Mutating a nanobody against a KTSC domain-containing protein

The target is a KTSC domain-containing protein: MKRYRNLDGNSGVTAYECGDGFIRIRFINGDTYEYTDEATGPEHVANLRQLARAGRGLATYVSRFVHDDYARKF

The starting nanobody, numbered sequentially along the chain, is: DVQLVESGGGLVQPGGSLRLSCAASGFTIRDYNAGWFRQAPGKEREFIGAIDRKGSNPFYAVSEWGRFTISRDNSKNTLYLQMNSLRPEDTAVYYCAALRPRRRGGNPPTDYWGQGTLVTVSS

This is the structural model for those sequences.
């Protein structure tokens, strides 16, 4: 996984992994969530990948627009 | 009958402003989160920002959020993107979308997209 840059300094996201049609996001509590085109929606997954690479807004986007539509939790 | 139609694009000088509109018909935009996107020639489509169903919590993906403002008027079934201090780098086709709402059992709902409106920033 890649380290989330956390440019705003207040995110609970620590790491992420992008792939074709998915993103996995690790939170500070140790939980990892996987979001996929099928379960979450391809536009949301694309937006999540953009925000993860940008290093800000990722947790807020999940909370406001994705909610609990992950494919799996680790 | 489901349609999103962007308008308000055109040619503008650097430093100028444009207000884009996105009118929904055949469905109620209130039931969707809404987003604005752009695609410059030869580049991947870029997410600009989104606004929740109530219209009270705009979200901006890019560092230029101080120049761009997203809003919605659910009584007019319409979304807006106000763009200020425009630069040549803002030249792109701008799209609005009704983003997939929270998944409910059964088949997930589909995103809806507009055709796009061209914004050209040039002197």
């Amino acid at each position: 996984m890649k380290r989330y840059r956390n440019l705003d300094g207040n995110s609970g996201v620590t790491a992420y992994e992008c792939g074709d049609g998915f993103i996995r996001i690790r939170f500070i509590n140790g939980d990892t969530y996987e979001y996929t085109d099928e379960a979450t929606g391809p536009e949301h997954v694309a937006n999540l990948r953009q925000l993860a690479r940008a290093g800000r807004g990722l947790a807020t986007y999940v909370s406001r627009f994705v909610h609990d539509d992950y494919a799996r939790k680790f | 009958d489901v349609q999103l139609v962007e308008s308000g694009g055109g040619l503008v000088q650097p430093g100028g402003s444009l207000r884009l509109s996105c009118a929904a018909s055949g469905f109620t935009i209130r039931d969707y989160n809404a987003g604005w996107f752009r695609q410059a020639p030869g580049k991947e489509r870029e997410f600009i920002g989104a606004i929740d169903r109530k219209g009270s919590n705009p979200f901006y993906a890019v560092s230029e959020w101080g120049r761009f403002t997203i809003s919605r008027d659910n009584s007019k079934n319409t979304l807006y993107l106000q763009m200020n201090s425009l630069r040549p780098e803002d030249t792109a086709v701008y799209y609005c979308a009704a983003l997939r709402p929270r998944r409910r059992g059964g088949n997930p709902p589909t995103d809806y997209w507009g055709q796009g409106t061209l914004v050209t920033v040039s002197s």

All the structures here are computational predictions, and each outcome is calculated from the modelled interface rather than measured.

The first variant combines P58T in the binder's CDR2 with L99V and N107G in CDR3, and it probably impairs binding severely, according to the prediction. In the starting design, binder Leu99 rests against target His44, binder Pro58 grazes target Arg64, and binder Asn107 has no consistent partner. The variant cannot be placed reliably on the target, so we have no new contacts to read. A shorter side chain at 99 or the loss of proline's backbone constraint could be responsible, but the effects cannot be separated. The starting sequence remains the working design.

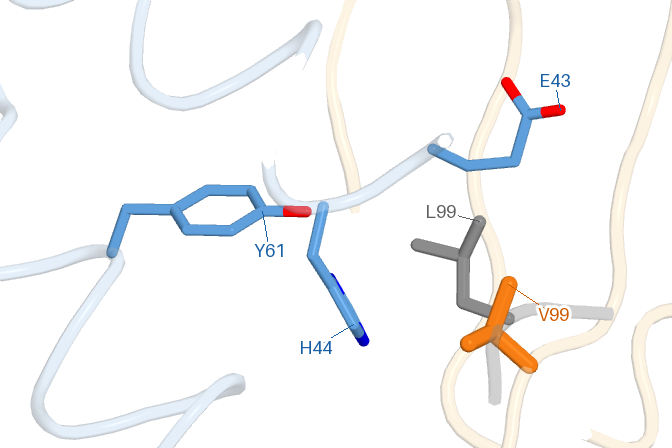
L99V, overlaid on the earlier design's pose, with the old side chain gray, the new one orange and target Glu43, His44 and Tyr61 blue. Each close-up shows one of several predicted models, with close polar atoms joined by dashes; only those that persist from model to model count as bonds in the text.

For N33D in CDR1 with K54R and N57S in CDR2, the call is improved predicted binding. Binder Asp33 lies against target Phe65 as the asparagine did, binder Ser57 keeps the backbone hydrogen bond to target Arg64, and position 54 has no stable contact either way. These contacts don't explain the gain, and no single mutation can take the credit. All three go into the working design.

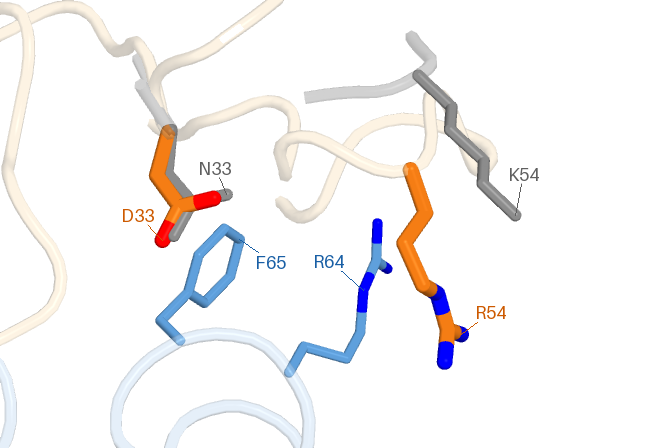
N33D and K54R, shown with target Arg64 and Phe65.

Introducing D52S in CDR2 is expected to lower binding. In the working design, binder Asp52 forms a salt bridge with target Arg64 and sits against target Phe65. Serine keeps the contact with the ring but has no charge to offer the arginine, which is the likely cost. A new contact between binder Arg104 and target Tyr70 apparently does not make up for it, and Asp52 stays.

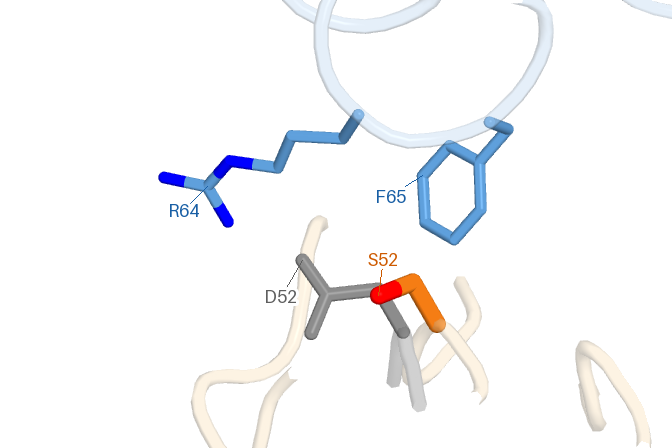
D52S, shown with target Arg64 and Phe65.

The D111S variant, altered in CDR3, is predicted to engage the target far more strongly than the working design does. Binder Asp111 holds its carboxylate close to that of target Glu43, so like charges face each other. Serine removes the binder's charge there and hydrogen bonds to the glutamate, which also gains a hydrogen bond from binder Trp113 in the framework. Since this mutation comes alone, the gain belongs to it, most plausibly because a repulsion gives way to favorable polar contacts. Ser111 is carried forward.

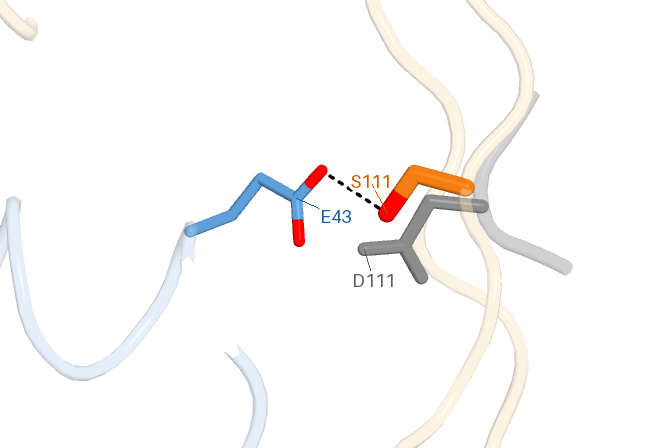
D111S, shown with target Glu43.

S56G in CDR2 probably makes no difference to modelled binding. Binder Ser56 only brushes target Arg64, and glycine does the same, suggesting that the hydroxyl contributes little. Elsewhere, binder Arg103 settles against target Ala39 without evident benefit. The working design keeps Ser56.

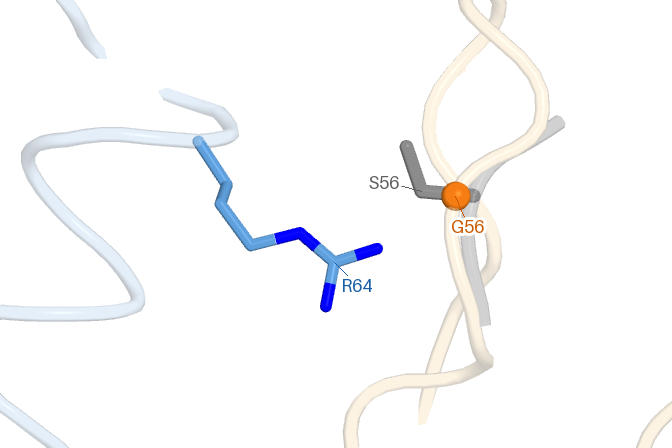
S56G, shown with target Arg64.

With D52S and S56G in CDR2 joined by R104S in CDR3, predicted binding is essentially unchanged. Binder Ser52 again gives up the salt bridge to target Arg64 while staying against target Phe65. Binder position 56 loses its faint contact with that arginine, and position 104 has no regular partner before or after. Meanwhile, binder Arg54 comes to rest on target His67. That contact might offset the missing bridge, though the background now also includes Ser111. The cost of losing Asp52 therefore seems to depend on the surrounding sequence. None of these mutations is kept.

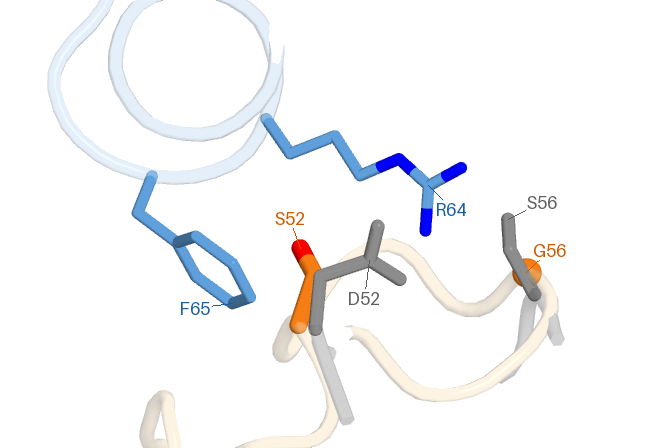
D52S and S56G, shown with target Arg64 and Phe65.

Introducing F59V in CDR2 is predicted to lower binding sharply. The ring of binder Phe59 fits against a largely nonpolar target surface made of Leu51, Gly57, Thr60, Tyr61 and Phe65. Valine still reaches Thr60, Tyr61 and Phe65 but loses Leu51 and Gly57, and the salt bridge from binder Asp52 to target Arg64 disappears too. Binder Phe47 picks up a contact with target Leu51 without rescuing the variant. The natural inference is that being hydrophobic is not enough here, and the side chain needs the ring's size and reach. Phe59 stays.

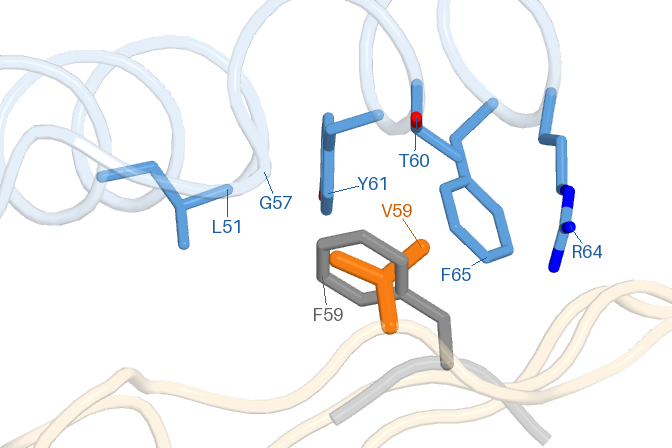
F59V, shown with target Leu51, Gly57, Thr60, Tyr61, Arg64 and Phe65.

The D52I variant is modelled as engaging the target less strongly than the working design. Isoleucine at this CDR2 position lies against target Arg64 and Phe65, but it cannot form the aspartate's salt bridge, and binder Ser57 loses its backbone hydrogen bond to the same arginine. Nonpolar contact appears to be a poor exchange for those polar interactions, and the mutation is dropped.

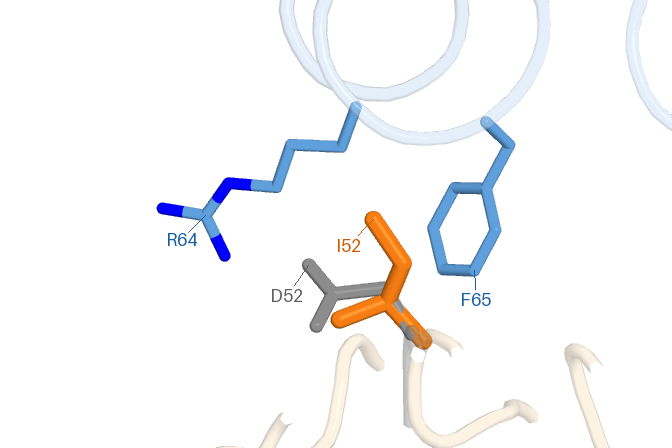
D52I, shown with target Arg64 and Phe65.

Combining D52S and P58T in CDR2 with L99V in CDR3 probably impairs predicted binding by a wide margin. In the working design, binder Asp52 pairs with target Arg64, binder Pro58 skims that arginine, and binder Leu99 lies across target Glu43 and His44. No trustworthy arrangement of the complex emerges for the variant. It shares P58T and L99V with the first variant, which casts suspicion on that pair without telling us which member matters. The working design is unchanged.

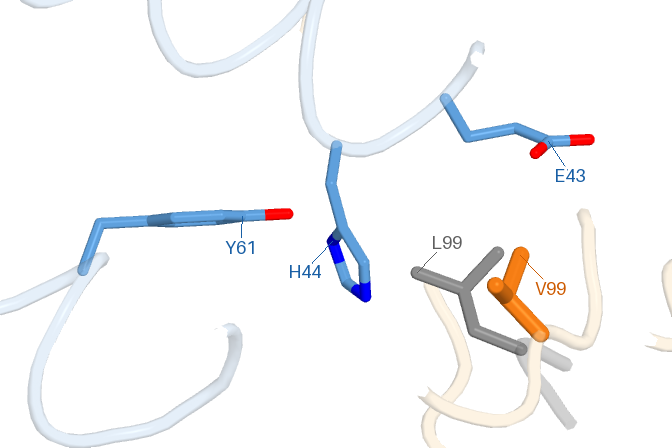
L99V, shown with target Glu43, His44 and Tyr61.

For R102K in CDR3, the computed call is no real change in binding. Binder Arg102 donates a hydrogen bond to the backbone of target Ala39 and lies against target Asp69, forming a salt bridge with it. Lysine keeps the positive charge but makes only glancing contact with either residue. The arginine's interactions may be worth less than they look, as often happens when polar contacts compete with water. Arg102 is retained.

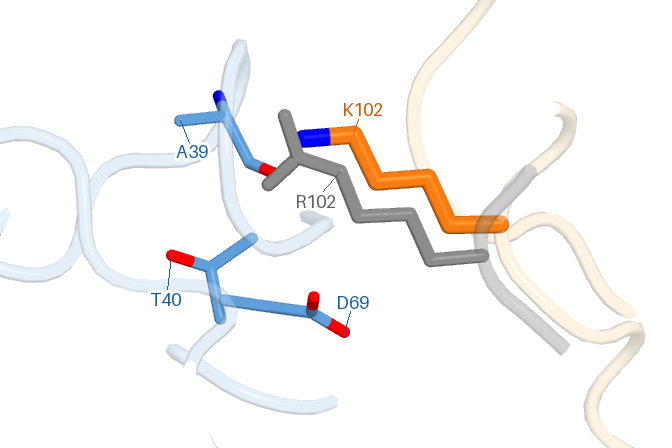
R102K, shown with target Ala39, Thr40 and Asp69.

Introducing N107Y in CDR3 is expected to leave binding intact. Neither asparagine nor tyrosine at this binder position makes a lasting contact with the target, so the added aromatic surface apparently finds nothing to bury itself against. The working design keeps Asn107.

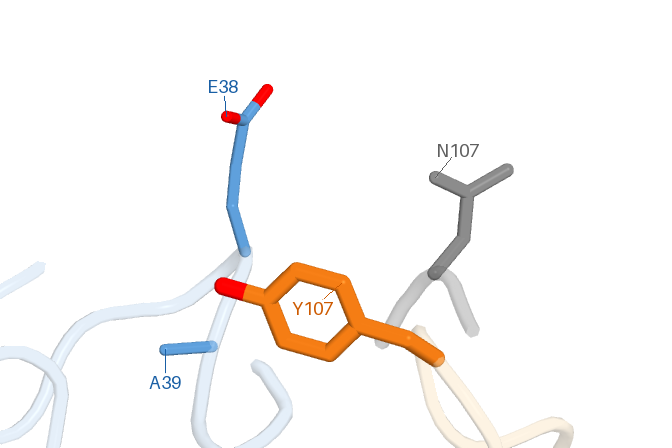
N107Y, shown with target Glu38 and Ala39.

The variant carrying D33E in CDR1 with I51Y and S57W in CDR2 is predicted to engage the target about as strongly as the working design. The longer binder Glu33 stays on target Phe65 and adds a hydrogen bond to target His44. Binder Tyr51, like the isoleucine, hardly reaches target Phe65. Binder Trp57 preserves the backbone hydrogen bond to target Arg64, and binder Asp52 gains a packing contact with that arginine. The extra contacts bring no net benefit, although opposing effects could be hidden in the combination. It is not adopted.

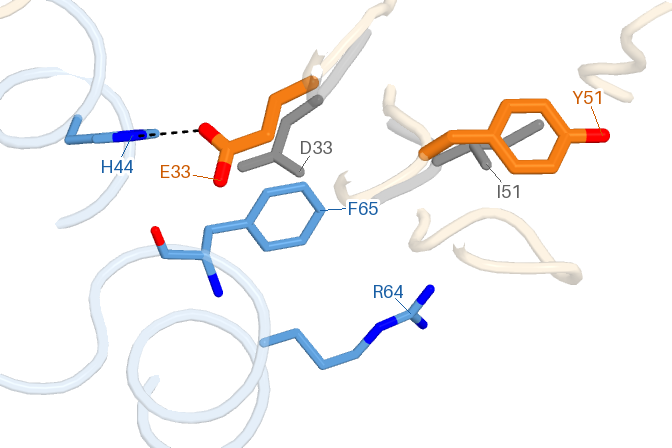
D33E and I51Y, shown with target His44, Arg64 and Phe65.

P109Q in CDR3 probably has no effect on computed binding. Binder Pro109 lightly touches target Thr40 and Gly41, whereas glutamine has no persistent contact, and binder Arg102 stops packing against target Asp69. As with R102K, loosening this part of the interface seems to cost little. Pro109 remains.

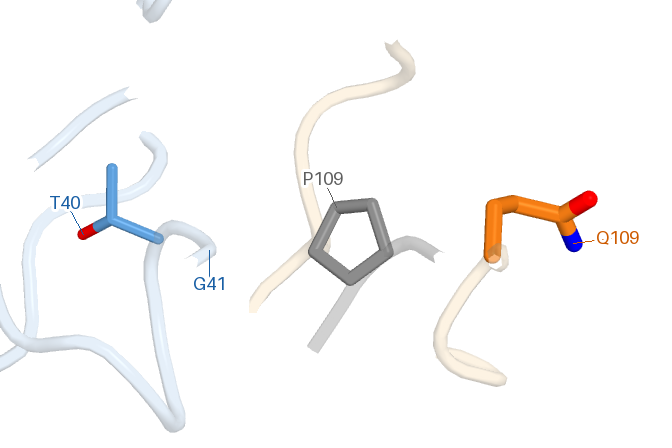
P109Q, shown with target Thr40 and Gly41.

For S56T in CDR2, predicted binding is level with the working design. The marginal contact between binder Ser56 and target Arg64 fades with threonine. Together with the glycine result, this suggests that position 56 is peripheral and accepts various small residues. The serine is kept.

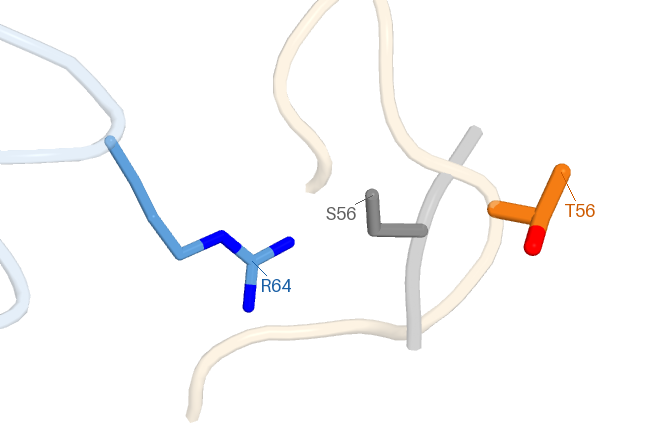
S56T, shown with target Arg64.

Introducing D52F in CDR2 with L99I and R102T in CDR3 is expected to lower binding greatly. Binder Phe52 leans on target Arg64 and Phe65, with no salt bridge. Binder Ile99 contacts target Glu43 and His44 as leucine does. Binder Thr102 loses the arginine's hydrogen bond to target Ala39 and its salt bridge to target Asp69, but touches target Val66 and Asp69 and hydrogen bonds to the latter. Losing charge pairs at both sites may be too much, or the branching of isoleucine close to the backbone may fit poorly, but the blame cannot be assigned. The variant is set aside.

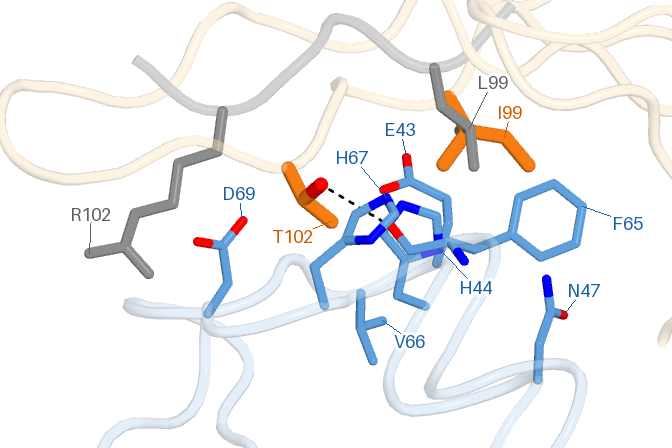
R102T and L99I, shown with target Glu43, His44, Asn47, Phe65, Val66, His67 and Asp69.

The variant with R30S in CDR1, S57D in CDR2 and L99T in CDR3 is predicted to engage the target less strongly than the working design. Binder position 30 has no stable contact in either form, and binder Asp57 maintains the backbone hydrogen bond to target Arg64. The visible difference is at binder position 99, where the shorter, more polar threonine loses leucine's hold on target Glu43 and His44. That is the likeliest cause, though it is not isolated from the other mutations. None is carried forward.

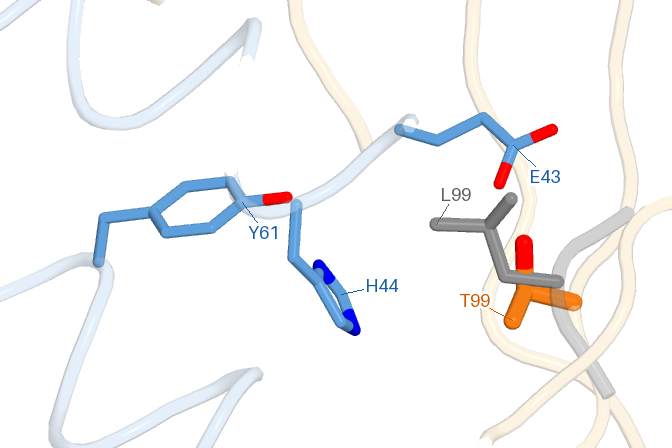
L99T, shown with target Glu43, His44 and Tyr61.

The best design overall carries N33D, K54R, N57S and D111S. It has a confidently modelled interface and is predicted to bind far better than the starting nanobody.

Its sequence is: DVQLVESGGGLVQPGGSLRLSCAASGFTIRDYDAGWFRQAPGKEREFIGAIDRRGSSPFYAVSEWGRFTISRDNSKNTLYLQMNSLRPEDTAVYYCAALRPRRRGGNPPTSYWGQGTLVTVSS

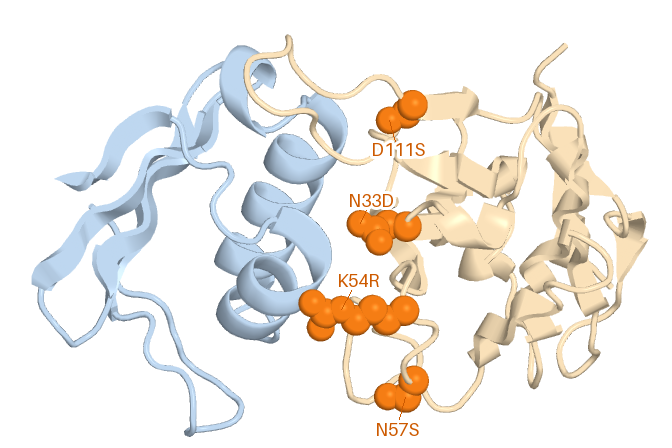
The whole final complex, with the target pale blue, the binder pale orange and the side chains that differ from the start as orange spheres.

Against this target, the predictions favor a large aromatic side chain at binder position 59, where phenylalanine spans target Leu51, Gly57, Thr60, Tyr61 and Phe65. Binder Asp33 and Ala50 also meet target Phe65, and aspartate is preferred at binder position 52, where it pairs with target Arg64. Binder position 57 keeps its backbone hydrogen bond to that arginine with very different side chains. The framework takes part too, although its residues are untested: binder Phe37 and Phe47 cover target Asn47, and binder Glu64 forms a salt bridge with target Arg56.

Opposite target Glu43, the predictions favor neutral hydrogen bond donors, as binder Ser111 and Trp113 provide. Leucine looks safest at binder position 99, since every variant replacing it fares worse, though always alongside other mutations. Binder positions 56, 107 and 109 tolerate the single mutations tried, and 102 accepts lysine. The changes the predictions most clearly disfavor are a negative charge at binder position 111, a smaller side chain at 59, and an uncompensated loss of the aspartate at 52.